# Side-chain changes in a minibinder against a sterol carrier protein

The target is an SCP-2 family sterol carrier protein from Oceanospirillaceae, possibly a single domain of it.

Target sequence: MLRGLLKLNAKRYQLKNKKEVLEMSELQSIFTQMEQRFNPSAAEGTDAIFQYEISDAGHWVVTVQDSQCTIAEGDSDEATVTLRMDSATLEDVMSGETDGMQAFMSGQIQADGDIMLATKLAVLFPIA

Starting binder sequence: NDGYTEEEKAVMIAELAAEKDALYQEMFPEFDELNAELKRQGIKNKRPAAMKVIRRPFMKMLPIINRIAELKQ

A model of the two together, with the target as the first chain:
């Protein structure tokens, strides 16, 4: 009896954690795929901190330094450029459905700070 | 309908995307040179200069972007 109760409680605990991970992973998946596309050769001589503010979802930071890329949820006081968009725009640009430069020029992506660094995103993180 | 299969459209889109990327890459030496000059001058608000540099390449890319969008309809 006691052994069965411990097994049941562990199962219920694992179910709860899986649901939370799945819900948290939707934006995480998009930024993880972006990280996998990172081109270190294009990053030579470029250090940048890209702050993403996704208006209906959350904030993410993409750091490019020493030809390496890291991605974390949250904000950076040291962001060199801030990109603001909704989650639909993020999905469309990351999937290649919408051209990133056109999204910027049309106002779907708002950029503050070093906009010229933002133009390097397409070569740092190539999209089809 | 436009008379192309989905496979034909995918190939056409890939070729157009490659042409767009080539135009995009041609402008980066000019961006790097401008960025270095603005840094030497101590100019921190790069938006006016960046928009001047982006406009001409974007006008060359725009027909390609529009054609890709048409093929995806």
């Amino acid at each position: 009896m006691l052994r069965g109760l411990l097994k049941l409680n562990a199962k219920r605990y694992q179910l709860k954690n899986k649901k939370e991970v799945l819900e948290m992973s939707e934006l995480q998946s998009i930024f993880t795929q972006m990280e996998q596309r990172f081109n270190p050769s294009a990053a030579e001589g470029t250090d940048a901190i890209f702050q993403y503010e996704i208006s209906d979802a959350g904030h993410w930071v993409v750091t490019v330094q020493d030809s390496q890329c890291t991605i974390a949820e949250g904000d950076s006081d040291e962001a060199t450029v801030t990109l603001r968009m909704d989650s639909a725009t993020l999905e469309d640009v990351m999937s290649g459905e919408t051209d990133g430069m056109q999204a910027f020029m049309s106002g779907q992506i708002q950029a503050d700070g070093d906009i010229m660094l933002a133009t390097k995103l397409a070569v740092l993180f190539p999209i089809a | 309908n436009d008379g192309y299969t989905e496979e034909e459209k995918a190939v056409m889109i890939a070729e157009l995307a490659a042409e767009k990327d080539a135009l995009y890459q041609e402008m980066f030496p000019e961006f790097d040179e401008l960025n270095a000059e603005l840094k030497r001058q101590g100019i921190k608000n790069k938006r006016p200069a960046a928009m001047k540099v982006i406009r001409r390449p974007f006008m060359k890319m725009l027909p390609i972007i529009n054609r890709i969008a048409e093929l995806k309809q």

All structures and shifts in binding described here are computed predictions, not measurements.

## Design 1

The starting binder is the reference, meaning the best design so far. What does N35I do in its first helix?

Computed binding goes down. Asn35 rests against the target's Met116, whereas isoleucine finds no lasting contact. A more hydrophobic side chain is of little use if its shape does not meet the partner. The starting binder remains the reference.

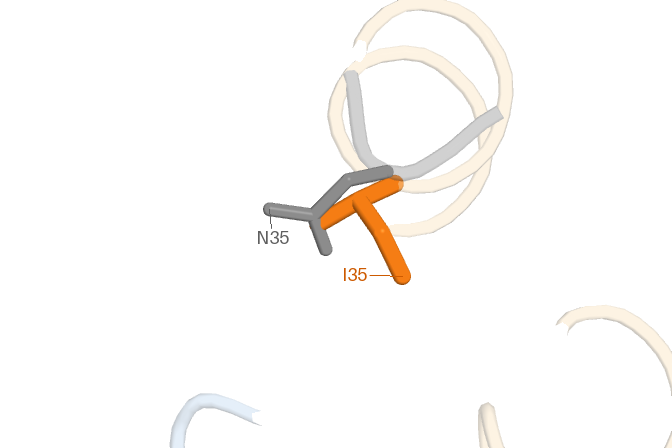
N35I, with the old binder overlaid on the new pose: the old side chain is gray, the new one orange, and target residues, blue in these close-ups, are too distant to appear. Here and below, any dashes link polar atoms that lie close in one sampled model; some don't hold up in repeat predictions, and the text doesn't count them.

## Design 2

How does the binder respond to F58V, in its second helix?

The predicted loss is large. Phe58 lies across the target's Met101, Gln102 and Met105, and with valine no reliable complex is modelled. A broad aromatic face suits flexible methionines, and valine probably cannot cover the same patch. Phe58 stays.

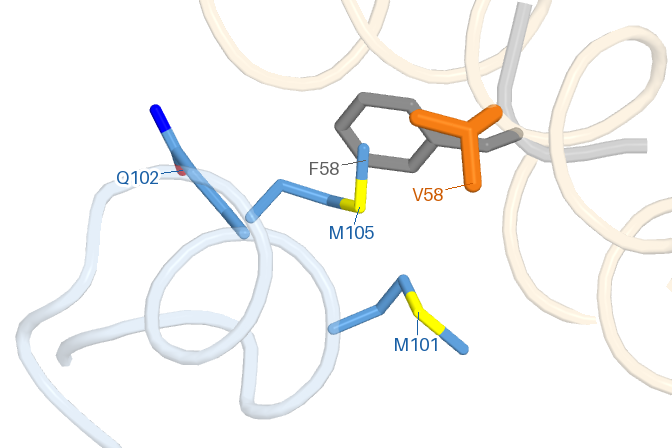
F58V beside the target's Met101, Gln102 and Met105.

## Design 3

What follows from I65R, further along the second helix?

Predicted binding is much weaker. Ile65 packs against the target's Asp99 and Gln102, while the arginine variant has no dependable pose. Arginine could in principle pair with the aspartate, but this spot appears to call for compact, nonpolar packing. The change is dropped.

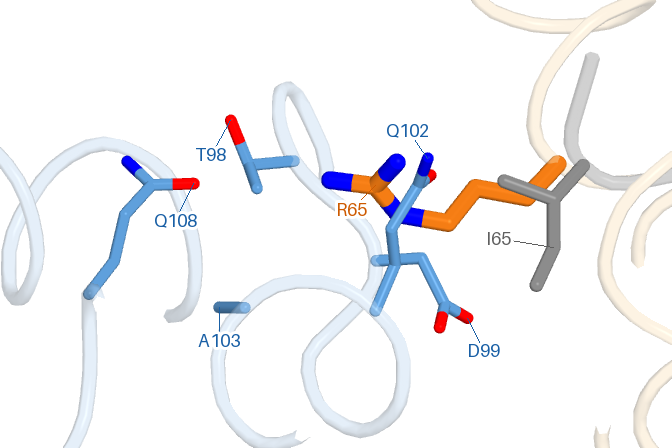
I65R, overlaid on the earlier pose, near the target's Thr98, Asp99, Gln102, Ala103 and Gln108.

## Design 4

How does L34Y/I65L, with a change in each helix, compare with the reference?

The pair is predicted to be damaging. Tyr34 still meets the target's Met116, and Leu65 still meets Asp99 and Gln102. Elsewhere some new packing appears, but the binder's Tyr24 and Arg47 lose their hydrogen bonds to the target backbone at Thr119 and Ala111, respectively. That may account for the loss, though this design cannot assign it to either change. Neither is kept.

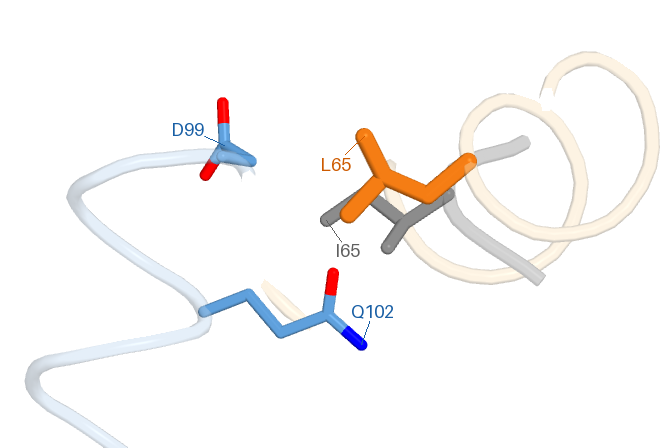
The I65L change of the pair, with the target's Asp99 and Gln102.

## Design 5

What happens with F58L, which puts a larger aliphatic residue than valine at this position?

Computed binding drops sharply. The phenylalanine's packing on the target's Met101, Gln102 and Met105 gives way to a complex that cannot be placed with confidence. Leucine is hydrophobic but lacks the flat ring, which suggests that shape matters here. The reference is unchanged.

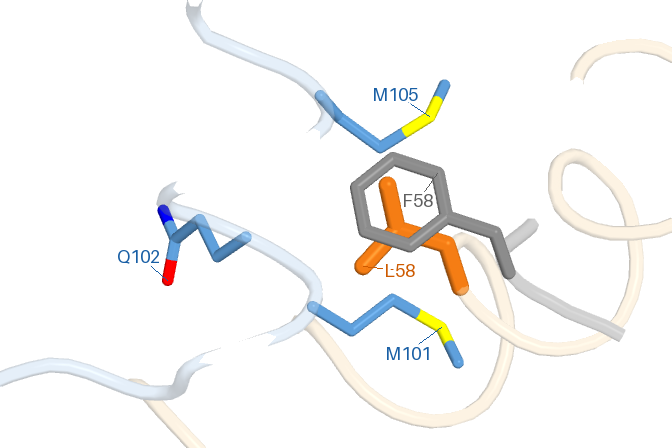
F58L against the target's Met101, Gln102 and Met105.

## Design 6

What is the effect of K46H, in the second helix?

The result is a predicted loss. Lys46 forms a salt bridge with the target's Asp114 and leans on Met116. Histidine, shorter and mostly uncharged, only grazes Gly113 and Ile115. The binder's Lys39 takes over the bridge, but Arg47 loses its backbone hydrogen bond and Ala50 leaves Met116, so the compensation seems incomplete. Lys46 is retained.

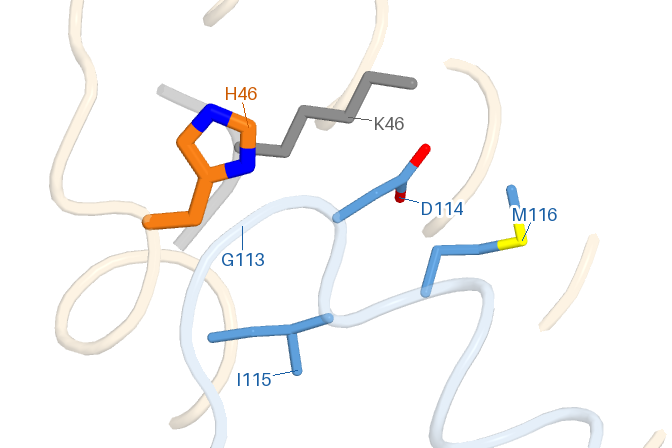
K46H near the target's Gly113, Asp114, Ile115 and Met116.

## Design 7

How does K20F, in the first helix, fare?

It is predicted to be severely damaging. Lys20 both packs against the target's Asp99 and forms a salt bridge with it, and the phenylalanine variant yields no trustworthy pose. A ring cannot balance the carboxylate's charge, which is a likely reason. Lys20 stays.

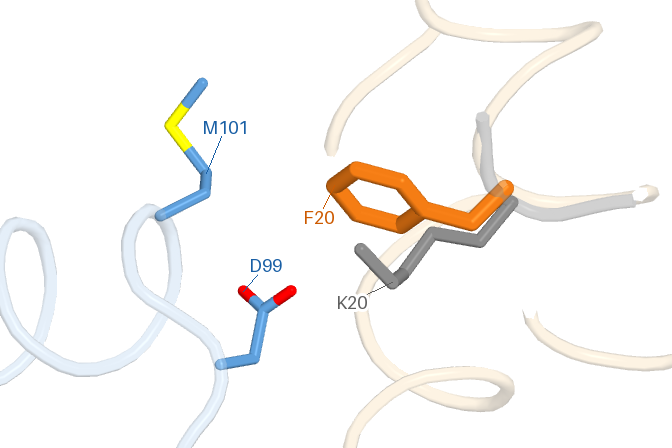
K20F, overlaid on the earlier pose, beside the target's Asp99 and Met101.

## Design 8

What does A22G do in the same helix?

Computed binding goes up. Neither alanine nor glycine makes steady contact with the target, and the only difference noted is that the binder's Tyr24 stops packing on Val123. Glycine usually makes a helix less stable, and the contacts do not explain the gain. This design becomes the reference.

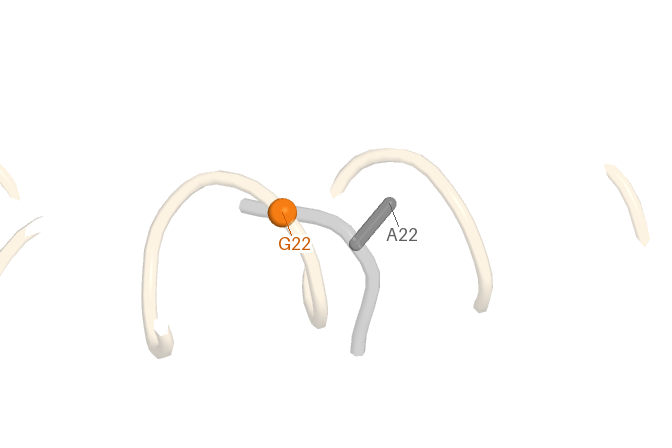
A22G, with no target residue near enough to be drawn.

## Design 9

With Gly22 in place, what comes of I65E?

Predicted binding is far weaker. Isoleucine's packing on the target's Asp99 and Gln102 is replaced by no convincing arrangement. Glutamate may repel Asp99, but arginine also fared badly, so the shared cause is more likely the loss of a fitted nonpolar side chain. Ile65 is kept.

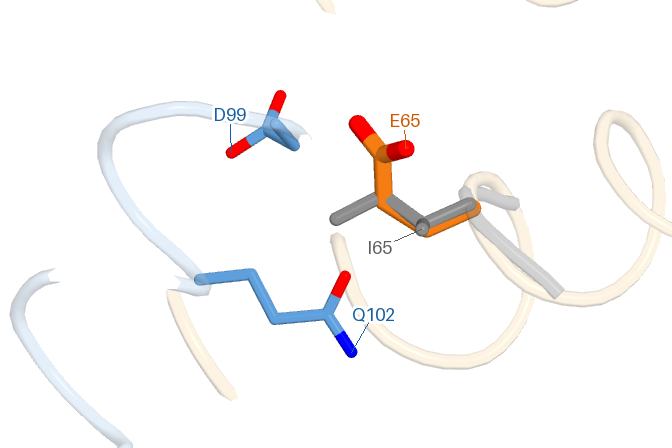
I65E, overlaid on the earlier pose, with the target's Asp99 and Gln102.

## Design 10

How does F58I compare with the reference?

It brings a large predicted loss. With isoleucine in place of the ring that covers the target's Met101, Gln102 and Met105, the model settles on no reliable pose. Valine, leucine and isoleucine all behave this way, so hydrophobicity alone appears insufficient. The change is discarded.

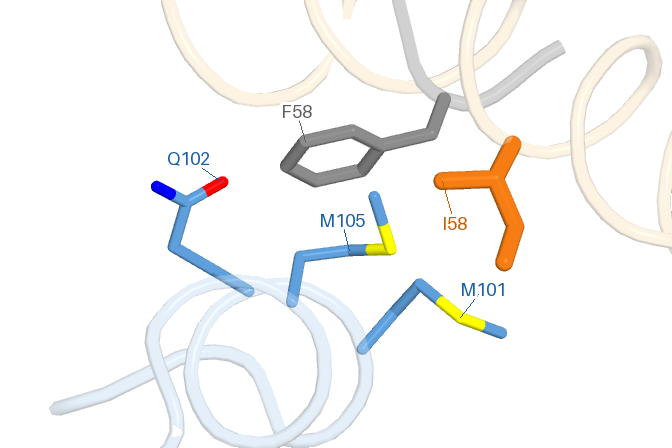
F58I next to the target's Met101, Gln102 and Met105.

## Design 11

What does R47L, in the second helix, mean for the complex?

Computed binding goes down. Arg47 packs on the target's Ile115 and donates a hydrogen bond to the backbone of Ala111, in a strand. Leucine preserves the packing but has no donor in its side chain, so the missing bond is the probable cost. Arg47 remains.

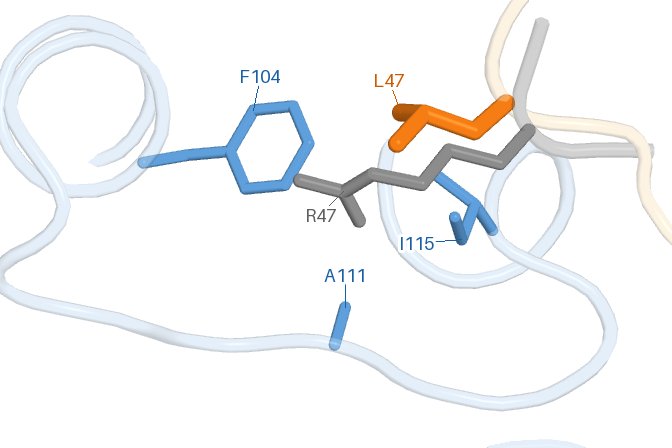
R47L with the target's Phe104, Ala111 and Ile115.

## Design 12

What happens when L62K puts a charge on the second helix?

The change is predicted to be tolerated, with binding about level. Leu62 only brushes the target's Gln102, and lysine makes no persistent contact, so there seems to be little to lose or gain. The reference keeps Leu62.

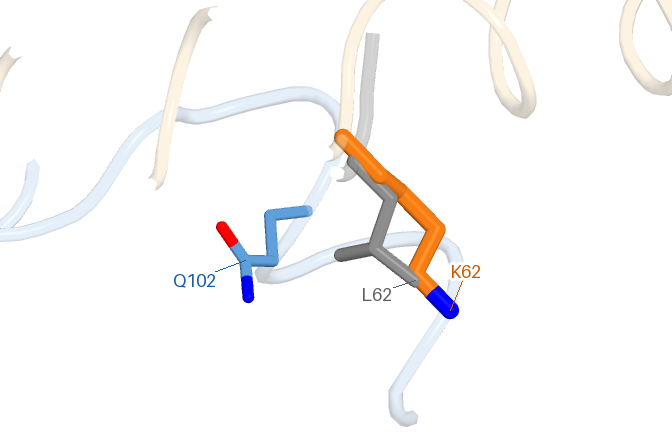
L62K near the target's Gln102.

## Design 13

How does I65L fare without a change at position 34?

Predicted binding is weaker. Leucine packs on the target's Asp99 and Gln102 just as isoleucine does, and the binder's Tyr24 even gains a hydrogen bond to Asp99. These contacts do not explain the loss, though isoleucine's branching may simply fit better. Ile65 stays.

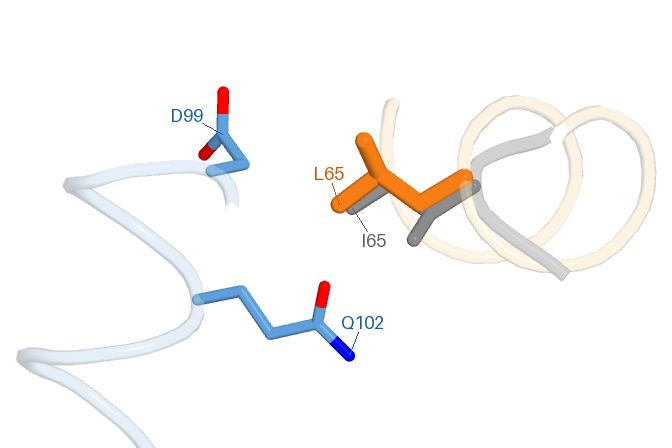
I65L beside the target's Asp99 and Gln102.

## Design 14

What does F31W, a larger ring in the first helix, do?

It is predicted to be advantageous. Phe31 touches the target's Met116 and Thr119, while tryptophan keeps only Met116. The binder's Leu34, Asn35 and Lys46 leave Met116, but Met27 now packs on Thr119, Ile54 on Ile115 and Tyr24 on Val123. The gain may come from this redistribution of packing. Trp31 joins Gly22 in the new reference.

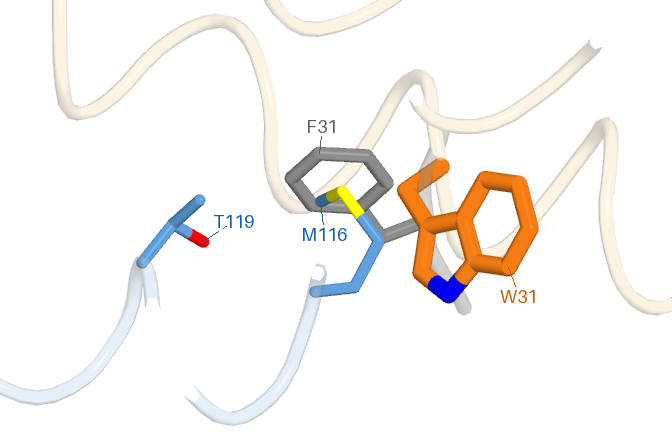
F31W with the target's Met116 and Thr119.

## Design 15

What follows when F28Y adds a hydroxyl one turn away?

Computed binding goes up. Phe28 packs on the target's Thr119 and Lys120. Tyrosine packs on Met116 and Lys120, and hydrogen bonds to Thr119 and to the backbone of both Thr119 and Lys120. The binder's Tyr24 gives up its own bond to the Thr119 backbone, but a ring that also makes polar contacts appears to be worth the exchange. Tyr28 is carried forward.

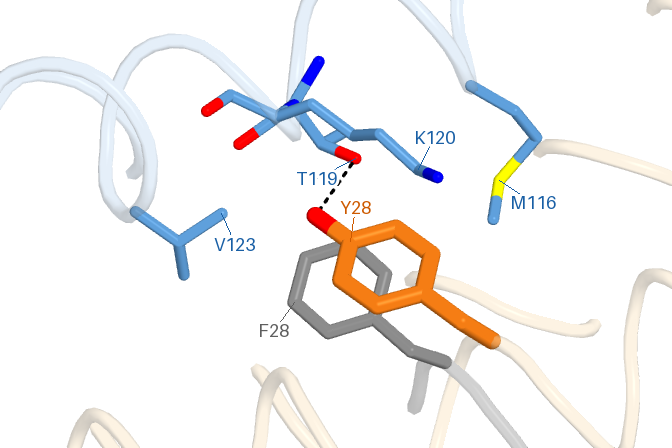
F28Y among the target's Met116, Thr119, Lys120 and Val123.

## Design 16

With Tyr28 present, what is the effect of restoring phenylalanine through W31F?

The predicted loss is large. Phe31 touches the target's Thr119 as well as the Met116 that tryptophan contacts. However, the binder's Met27 loses both of those partners, and Tyr28 moves its packing from Met116 toward Thr119 and Val123. The bigger ring may support its neighbors, although the contacts hardly explain so steep a drop. The reference keeps Trp31.

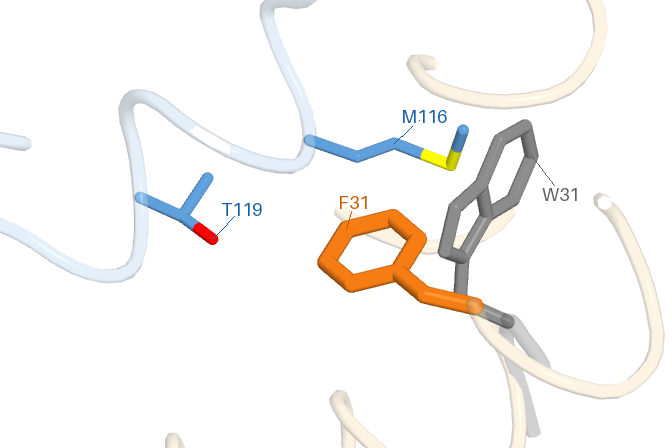
W31F against the target's Met116 and Thr119.

## Design 17

How does W31F/P57F, which also replaces a proline in the second helix, compare with the reference?

The pair gives a predicted gain. Phe31 again adds the target's Thr119 to its contact with Met116. The binder's Leu34 and Asn35 return to Met116, while Met27 and Tyr28 leave it. Neither Pro57 nor Phe57 steadily touches the target.

Since W31F alone is predicted to be very damaging, P57F makes the difference in this background. Its effect is presumably indirect: removing proline may regularize the helix, or the ring may pack within the binder. Both changes enter the reference.

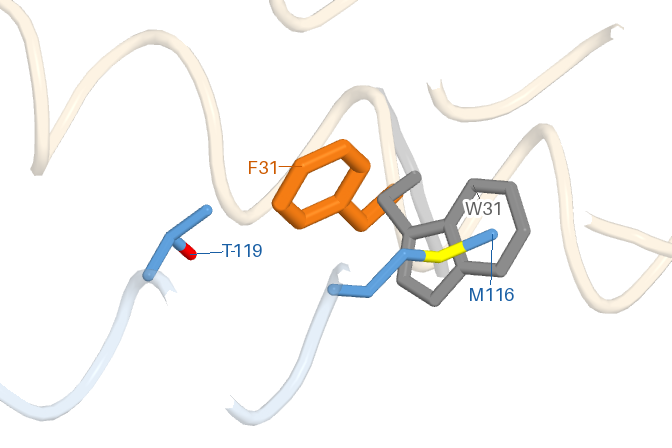
The W31F change of the pair, with the target's Met116 and Thr119.

## Design 18

What does F58Y do to this reference?

Predicted binding is essentially unchanged. Tyrosine covers the target's Met101, Gln102 and Met105 as phenylalanine does, and its hydroxyl adds no hydrogen bond to the target. Together with the aliphatic variants, this points to the ring as the important feature. Phe58 is retained.

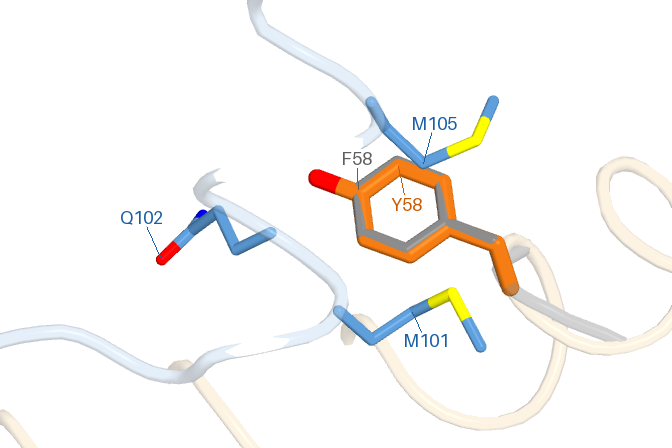
F58Y across the target's Met101, Gln102 and Met105.

## The best design

Design 17 is the best overall, with a confidently modelled interface and predicted binding far stronger than at the start. It differs from the starting binder by A22G/F28Y/P57F, position 31 having returned to phenylalanine.

Final binder sequence: NDGYTEEEKAVMIAELAAEKDGLYQEMYPEFDELNAELKRQGIKNKRPAAMKVIRRFFMKMLPIINRIAELKQ

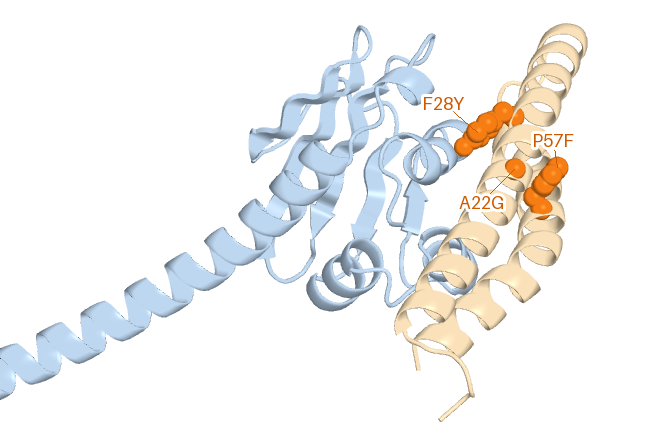
The final complex, with the target pale blue, the binder pale orange and the side chains that differ from the start as orange spheres.

## What this target wants from a binder

The predictions favor aromatic packing on the target's methionine-rich helical surface. Binder position 58 needs a ring, phenylalanine or tyrosine, over Met101, Gln102 and Met105. Tyrosine is favored at 28, where it can bond to the Thr119 backbone. Position 31 places a ring on Met116, with tryptophan preferred while Pro57 is present and phenylalanine working well alongside Phe57. The binder's Tyr24, Met51 and Ile54 add further packing, though no alternatives were tried there.

Around this patch, the models favor Lys20 paired with the target's Asp99, Arg47 bonded to the Ala111 backbone, and isoleucine at 65 against Asp99 and Gln102. Asn35 and Lys46, both beside the target's Met116, are preferred to the replacements tried. Positions without target contacts also deserve attention, as the predicted gains involving Gly22 and Phe57 show.

The predictions argue against aliphatic residues at 58, either charge or even leucine at 65, and nonpolar replacements at 20 and 47 that give up a salt bridge or hydrogen bond.